Side chains at the interface of a minibinder and a bacterial DNA-binding protein

The surface this minibinder covers is mostly helical, with aromatic and other nonpolar side chains lying among polar and acidic ones. It belongs to our target, a bacterial DNA-binding protein.

The target sequence is: MSSNSAQKIANFTVPGIKDASAEEAIKLLGDRMVALIDLSMTLKHVHWNVIGPNFIGVHEMLDPQVDAVRAMTDTIAERIATLGGEPWGTPGAVSSVRRWDDYSLGKATVVEHLGALDKVYSGVNADHRETLQKLAKHDPVSEDILTGDLADLEQFQWFIRAHLESSTGELPTQKATTEKGAARAASNA

The starting binder is: SEEDELFEFFLDVLPKNPSISRYLRRLFKAMKEDPEYYNEFISLLKELRENGGDKDMFNYVLSKIFAVLTKFNRLDKKRRKASGGSSSRQ

Backbone model:
Amino acid sequence: MSSNSAQKIANFTVPGIKDASAEEAIKLLGDRMVALIDLSMTLKHVHWNVIGPNFIGVHEMLDPQVDAVRAMTDTIAERIATLGGEPWGTPGAVSSVRRWDDYSLGKATVVEHLGALDKVYSGVNADHRETLQKLAKHDPVSEDILTGDLADLEQFQWFIRAHLESSTGELPTQKATTEKGAARAASNA
Amino acid sequence: SEEDELFEFFLDVLPKNPSISRYLRRLFKAMKEDPEYYNEFISLLKELRENGGDKDMFNYVLSKIFAVLTKFNRLDKKRRKASGGSSSRQ
């Protein structure tokens, strides 16, 4: 597996792509499919657990992001299948292959969760960018899919940062390296 | 127009990012062709301006604006895909 949530199982792929390139593209896409499934659940977790004054605004903001992330996941899974792969997105599969720690907060305030989510999106977005660059030499269609995802994901992170950034452009989470540290930095700002 | 001035106010109060500003301008133009979304967006911009002195209420309204923008962007993308990608320019 390399514990990948997708692998090529057909003995053919789409016209114009070598089998080895399809295998690599499927592996790379599988990694991102897992990341987006995990992200959608994390956003919903925050949606359920945000508390405090005016929590309903963040509650409402995150649901459309969940919807968008789930649509990105579906597009990636469909591309995996089109390339001859087997997309495996069950909770057990996602948990067994993800390479990052679970989300750190339970019930918490708006600014605490937004601070932590800034770090979640940073990790997801950095990995998405690295992966689309690798896809360029294997499957440009998959690269284009991830490029479109990243445009939206970076805007979602920007929406979160718009709540956190001071009027002078300072981002209180900038130096924090953990979700809990980012949550504390956001709260103290 | 007053509505254009409200939109420029919105851009001015956000962190500066030319790529995001360009994206938001495209959505604003597209929303003008969808009266329900446009009227909701303008109403929220007025609320945002009215709540500039209350950080918690400002952020609450901002979150609602971002929810509307995310929903409309998905709808606009779907419409452009269905029509070959260019008709959303009006």

Every structure and binding outcome here is a computed prediction, with no experiment behind it.

The binder meets this surface with its second and fourth helices and the loop preceding the second. Each round is compared with the template, the best design so far, which at first is the starting binder.

If Asp56→Glu and Ser63→Ala, both in the fourth helix, were the only differences from the template, would binding remain the same? No, it is predicted to decrease. Glu56 loses the backbone hydrogen bond that Asp56 makes to target Asn54. Ala63 still rests against target Gly57 and Met61, but has no hydroxyl to bond with His163. Either loss could matter.

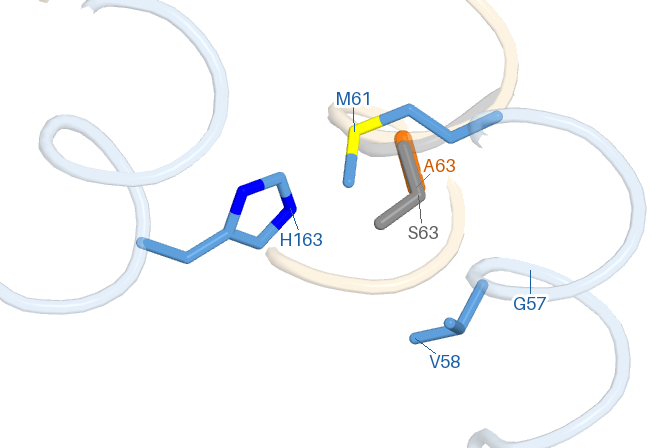
Ser63→Ala beside target Gly57, Met61 and His163, with the old side chain gray, the new one orange and target residues blue. Each close-up shows one of several predicted models, with close polar atoms joined by dashes; a bond that most other predictions lack is treated as absent in the text.

Is Met57→Leu a neutral change as far as binding goes? Yes, it is predicted to be about neutral, so the template stays. Either side chain at this fourth-helix position only grazes target Asn54, which probably leaves little to gain or lose.

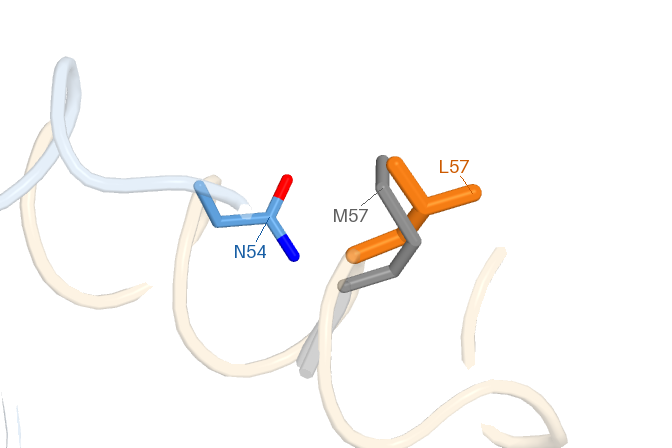
Met57→Leu near target Asn54.

Do Phe66→Leu and Ala67→Glu, neighbours in the fourth helix, impair binding? Yes, modelled binding is impaired. The Phe66 ring lies among target Met61, Trp158, Phe159, Ala162 and His163, whereas the smaller leucine reaches only Met61 and Phe159. Glu67 makes more contact than alanine, but brings a negative charge close to target Glu60. Lost packing and charge repulsion are both plausible causes.

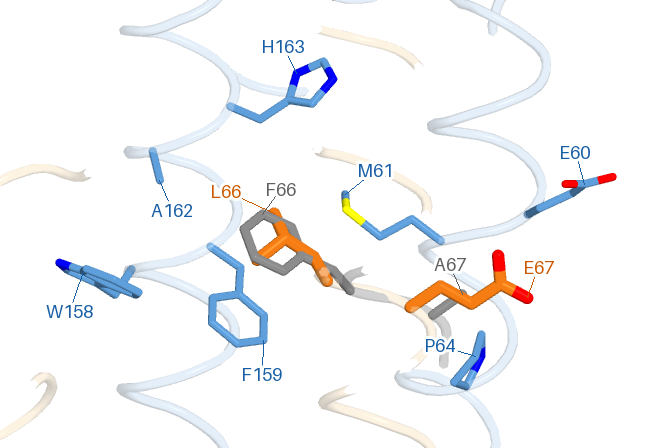
Phe66→Leu and Ala67→Glu with target Glu60, Met61, Trp158 and Phe159.

How is the favourability of binding affected by Ser63→Asn? It goes down in the prediction. Asparagine keeps serine's contacts with target Gly57 and Met61 and its hydrogen bond to His163, so these do not explain the drop. Nearby, binder Tyr60 loses touch with target Asn54, and binder Phe66 with target His163, suggesting that asparagine disturbs its neighbours.

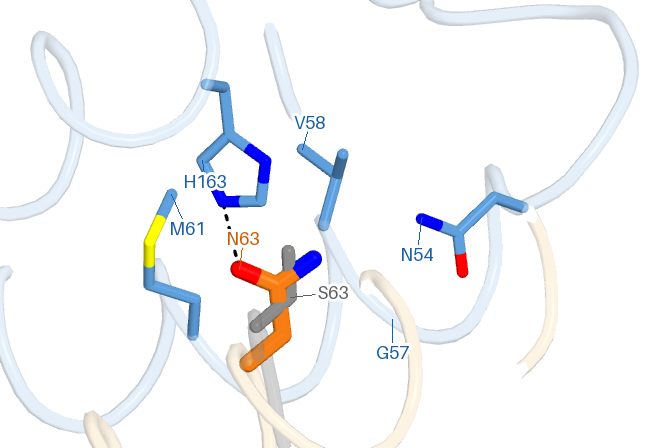
Ser63→Asn among target Asn54, Gly57, Met61 and His163.

Is it true or false that Pro15→Tyr strengthens binding? False; predicted binding gets weaker. In the binder's loop, Pro15 nestles against target Trp158, Ala162 and Glu165. The tyrosine variant cannot be placed reliably, so its contacts are unknown. Proline restricts the backbone and may hold this loop in a shape that fits.

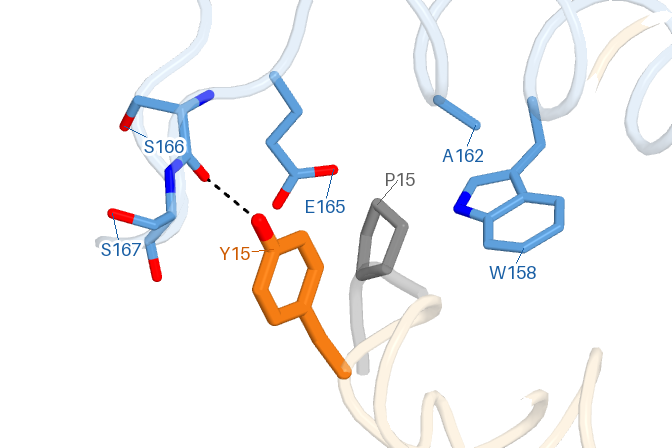
Pro15→Tyr with target Trp158, Ala162 and Glu165.

With Tyr23→Arg as the only difference, would binding remain the same? No, it is predicted to increase greatly, and this variant becomes the template. From the second helix, tyrosine touches and hydrogen-bonds to target Gln155. Arginine keeps that bond, forms a salt bridge with target Asp152, and lies against Ala151 while bonding to its backbone. A long, positive side chain seems well matched to this acidic spot. Target Trp158 also gains a backbone hydrogen bond from binder Pro15 and contact with binder Leu24.

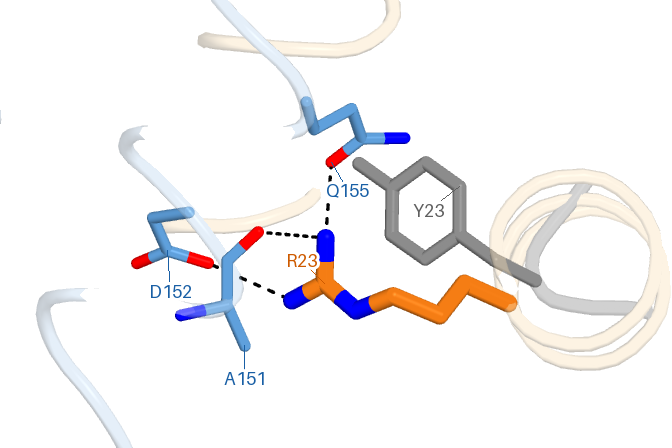
Tyr23→Arg facing target Ala151, Asp152 and Gln155.

Is the pair Leu24→Asn and Lys77→Tyr neutral for binding? No, it is predicted to be highly detrimental. In the second helix, position 24 trades nonpolar contact with target Trp158 for a hydrogen bond to Gln155. In the fourth, position 77 gives up its salt bridge with target Asp152 and finds no lasting partner. Both trades look costly, but we cannot divide the blame.

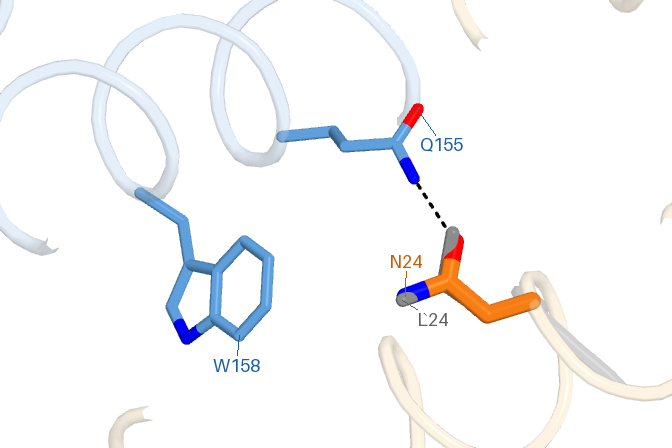
Leu24→Asn beside target Gln155 and Trp158.

Does Ser63→Gln impair binding? No; computed binding is left intact, and the template keeps serine. Glutamine preserves the contacts with target Gly57 and Met61 and the hydrogen bond to His163, and also bonds to the backbone of Val58. Meanwhile, binder Leu62 loses contact with target Ala162. Gains and losses may cancel, and size alone seems unlikely to explain why the shorter asparagine does poorly.

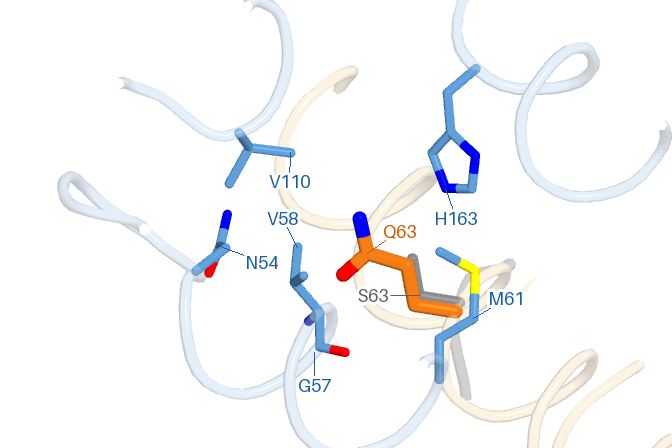
Ser63→Gln among target Gly57, Val58, Met61 and His163.

What does Arg74→Asp do to the favourability of binding? It is essentially unaffected in the prediction, and the template stands. Arg74, in the fourth helix, leans on target Asp67 and Ala68, while the short aspartate makes no persistent contact. Binder Arg23 also loses its bond to the backbone of target Ala151. Apparently these interactions are dispensable.

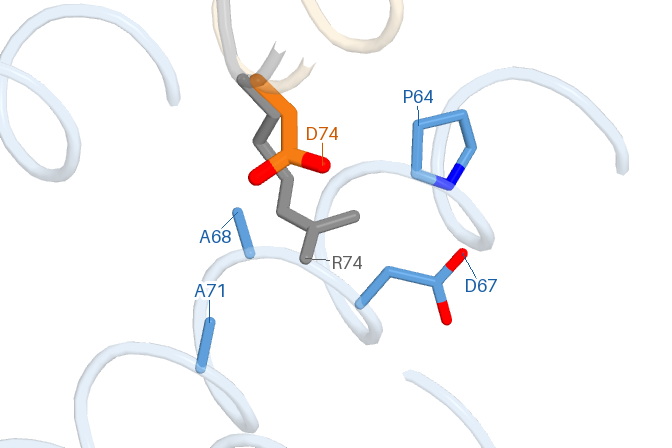
Arg74→Asp near target Asp67 and Ala68.

True or false: do Arg23→His and Lys64→Asn together strengthen binding? False; predicted binding gets much weaker. Histidine, shorter and mostly uncharged, loses arginine's hold on target Ala151 and Asp152 and only brushes Gln155. Position 64, in the fourth helix, scarcely meets target Glu60 before or after. That makes position 23 the likelier cause, although this round does not isolate it.

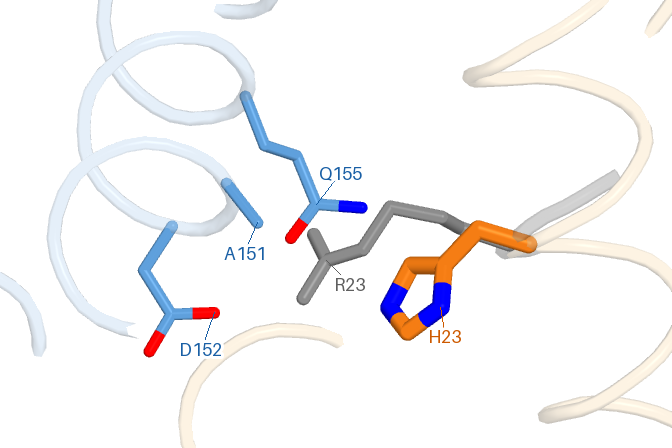
Arg23→His facing target Ala151, Asp152 and Gln155.

If only Arg23→Phe and Ser87→Arg set a variant apart from the template, would binding be the same? No, it is expected to fall sharply. Phenylalanine touches target Gln155, but its ring offers neither arginine's hydrogen bonds nor its salt bridge. Binder Pro15 loses its bond to target Trp158, and binder Leu24 its contact there. Position 87, in the binder's tail, stays free of stable target contact, so a positive charge there seems no replacement.

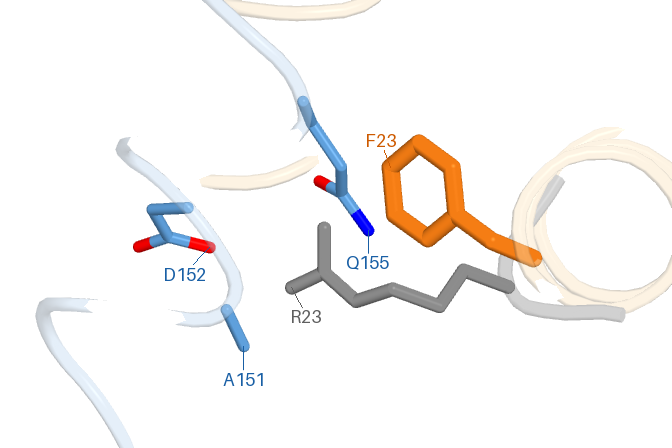
Arg23→Phe facing target Ala151, Asp152 and Gln155.

Are Asp56→Ser and Phe66→Ile neutral when made together? No, they are modelled as detrimental. Ser56 hydrogen-bonds to target Asn54, which aspartate hardly reaches in this template. But Ile66, like leucine earlier, keeps target Met61 and Phe159 while losing Trp158, Ala162 and His163. The repetition suggests that the ring matters, though each replacement comes with another substitution.

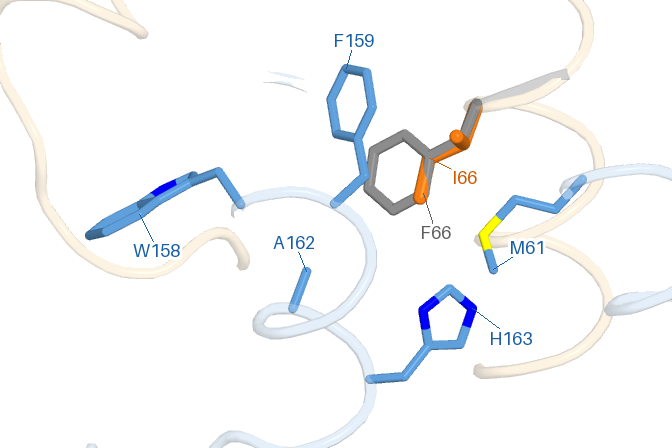
Phe66→Ile among target Met61, Trp158, Phe159, Ala162 and His163.

Does Arg22→Tyr harm binding? No; predicted binding holds about level, and the template is retained. Although position 22 adjoins Arg23 in the second helix, neither side chain there engages the target consistently. One step along a helix turns a side chain by about a hundred degrees, so neighbours can have very different roles.

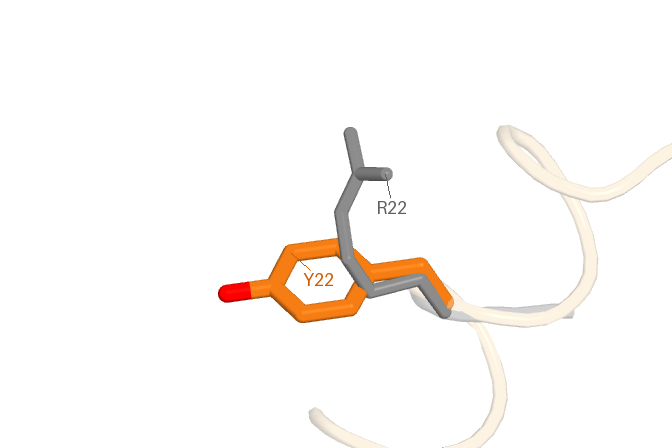
Arg22→Tyr, with no target residue close enough to be drawn.

How does the favourability of binding respond to Asn59→Leu? It is computed to stay about the same, so asparagine remains. Both side chains lie against target His163 from the fourth helix, which suggests that this contact needs no polar group. New contacts between binder Asp56 and target Asn54 bring no evident net benefit.

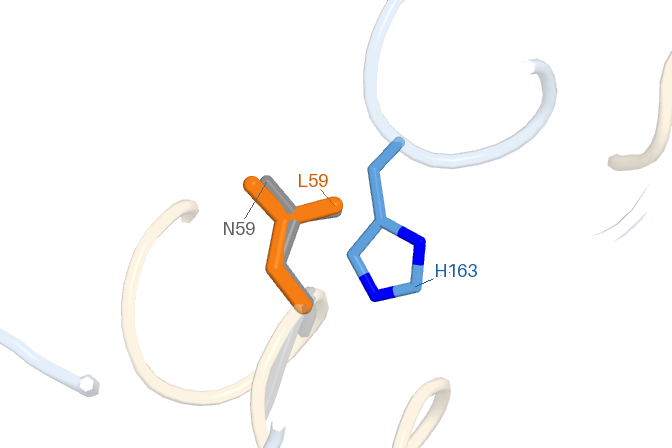
Asn59→Leu beside target His163.

Is it true or false that Ala67→Tyr with Arg74→Met strengthens binding? True, predicted binding improves, and both substitutions enter the template. Alanine hardly reaches target Glu60, Met61 and Pro64, whereas tyrosine lies across them, without the negative charge that glutamate brings to this position. Met74 keeps arginine's contacts with target Asp67 and Ala68. The gain comes even though binder Arg23 loses its bond to the backbone of target Ala151. Tyrosine's added packing is an attractive explanation, but methionine may contribute too.

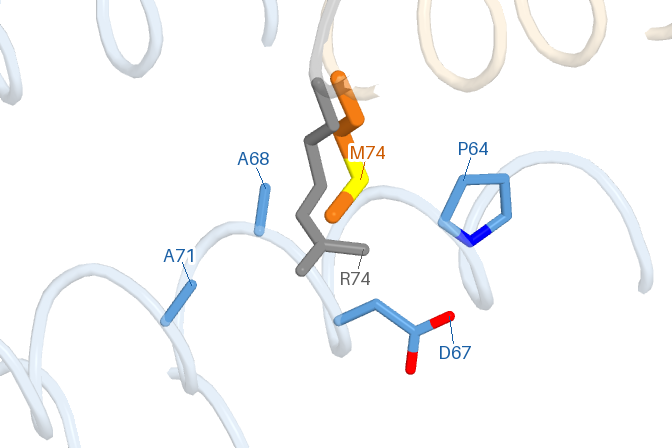
Arg74→Met near target Asp67 and Ala68.

If Leu14→Tyr were the sole change, would binding stay as it is? No, it is predicted to drop steeply. In the loop, Leu14 touches target Trp158, and tyrosine reaches Ala162 as well. Next door, however, binder Pro15 loses its backbone bond to target Trp158 and its contacts with Ala162 and Glu165. The larger ring probably displaces the loop, gaining contact at its neighbour's expense.

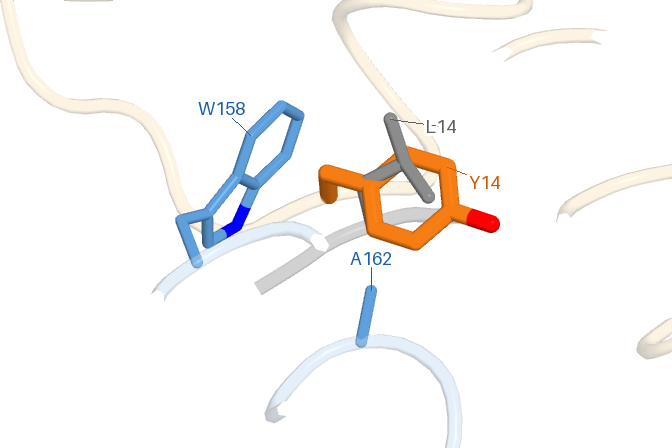
Leu14→Tyr beside target Trp158 and Ala162.

Is Ile20→Met with Arg23→Tyr a neutral change to the second helix? No, it is predicted to be detrimental. Met20 extends isoleucine's contact with target Trp158 to Glu154 and Gln155. Tyr23, though, merely rests on target Gln155, losing the hydrogen bond there, the contact with Ala151 and the salt bridge with Asp152. Binder Phe66 also parts from target Trp158. Losing arginine probably outweighs anything methionine adds.

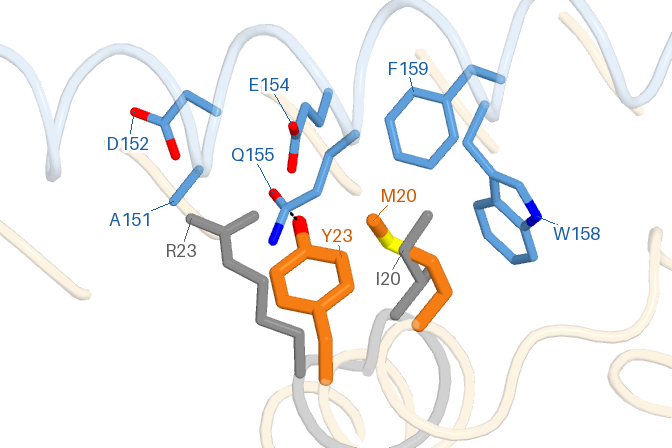
Ile20→Met and Arg23→Tyr with target Asp152, Glu154, Gln155 and Trp158.

The best design of the series therefore carries Tyr23→Arg, Ala67→Tyr and Arg74→Met. It ranks far above the start in predicted binding, and its interface is modelled with confidence.

Its sequence is: SEEDELFEFFLDVLPKNPSISRRLRRLFKAMKEDPEYYNEFISLLKELRENGGDKDMFNYVLSKIFYVLTKFNMLDKKRRKASGGSSSRQ

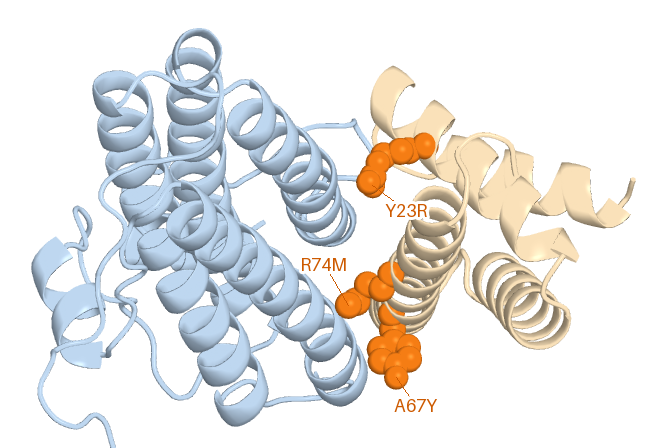
The whole final complex, with the target pale blue, the binder pale orange and the side chains that differ from the start as orange spheres.

What, then, does this target want from a binder? The predictions most clearly favor arginine at binder position 23, long and positive enough to engage target Asp152 and Gln155. They also favor nonpolar cover for target Trp158, supplied by binder Leu14, Pro15, Ile20 and Leu24. Along the binder's fourth helix, they prefer serine or glutamine at 63, bonding to target His163. On the evidence of paired substitutions, they also favor Phe66 reaching from target Met61 to Trp158 and His163, Tyr67 together with Met74, and Lys77 beside target Asp152.

Binder positions 22, 57 and 59 tolerate the substitutions tried. The predictions argue against aromatic rings at 23, tyrosine at 14 or 15 and asparagine at 63, and less certainly against a smaller aliphatic side chain at 66, a polar one at 24 or a negative charge beside target Glu60. They also caution against adding a contact at the cost of those its neighbours already make.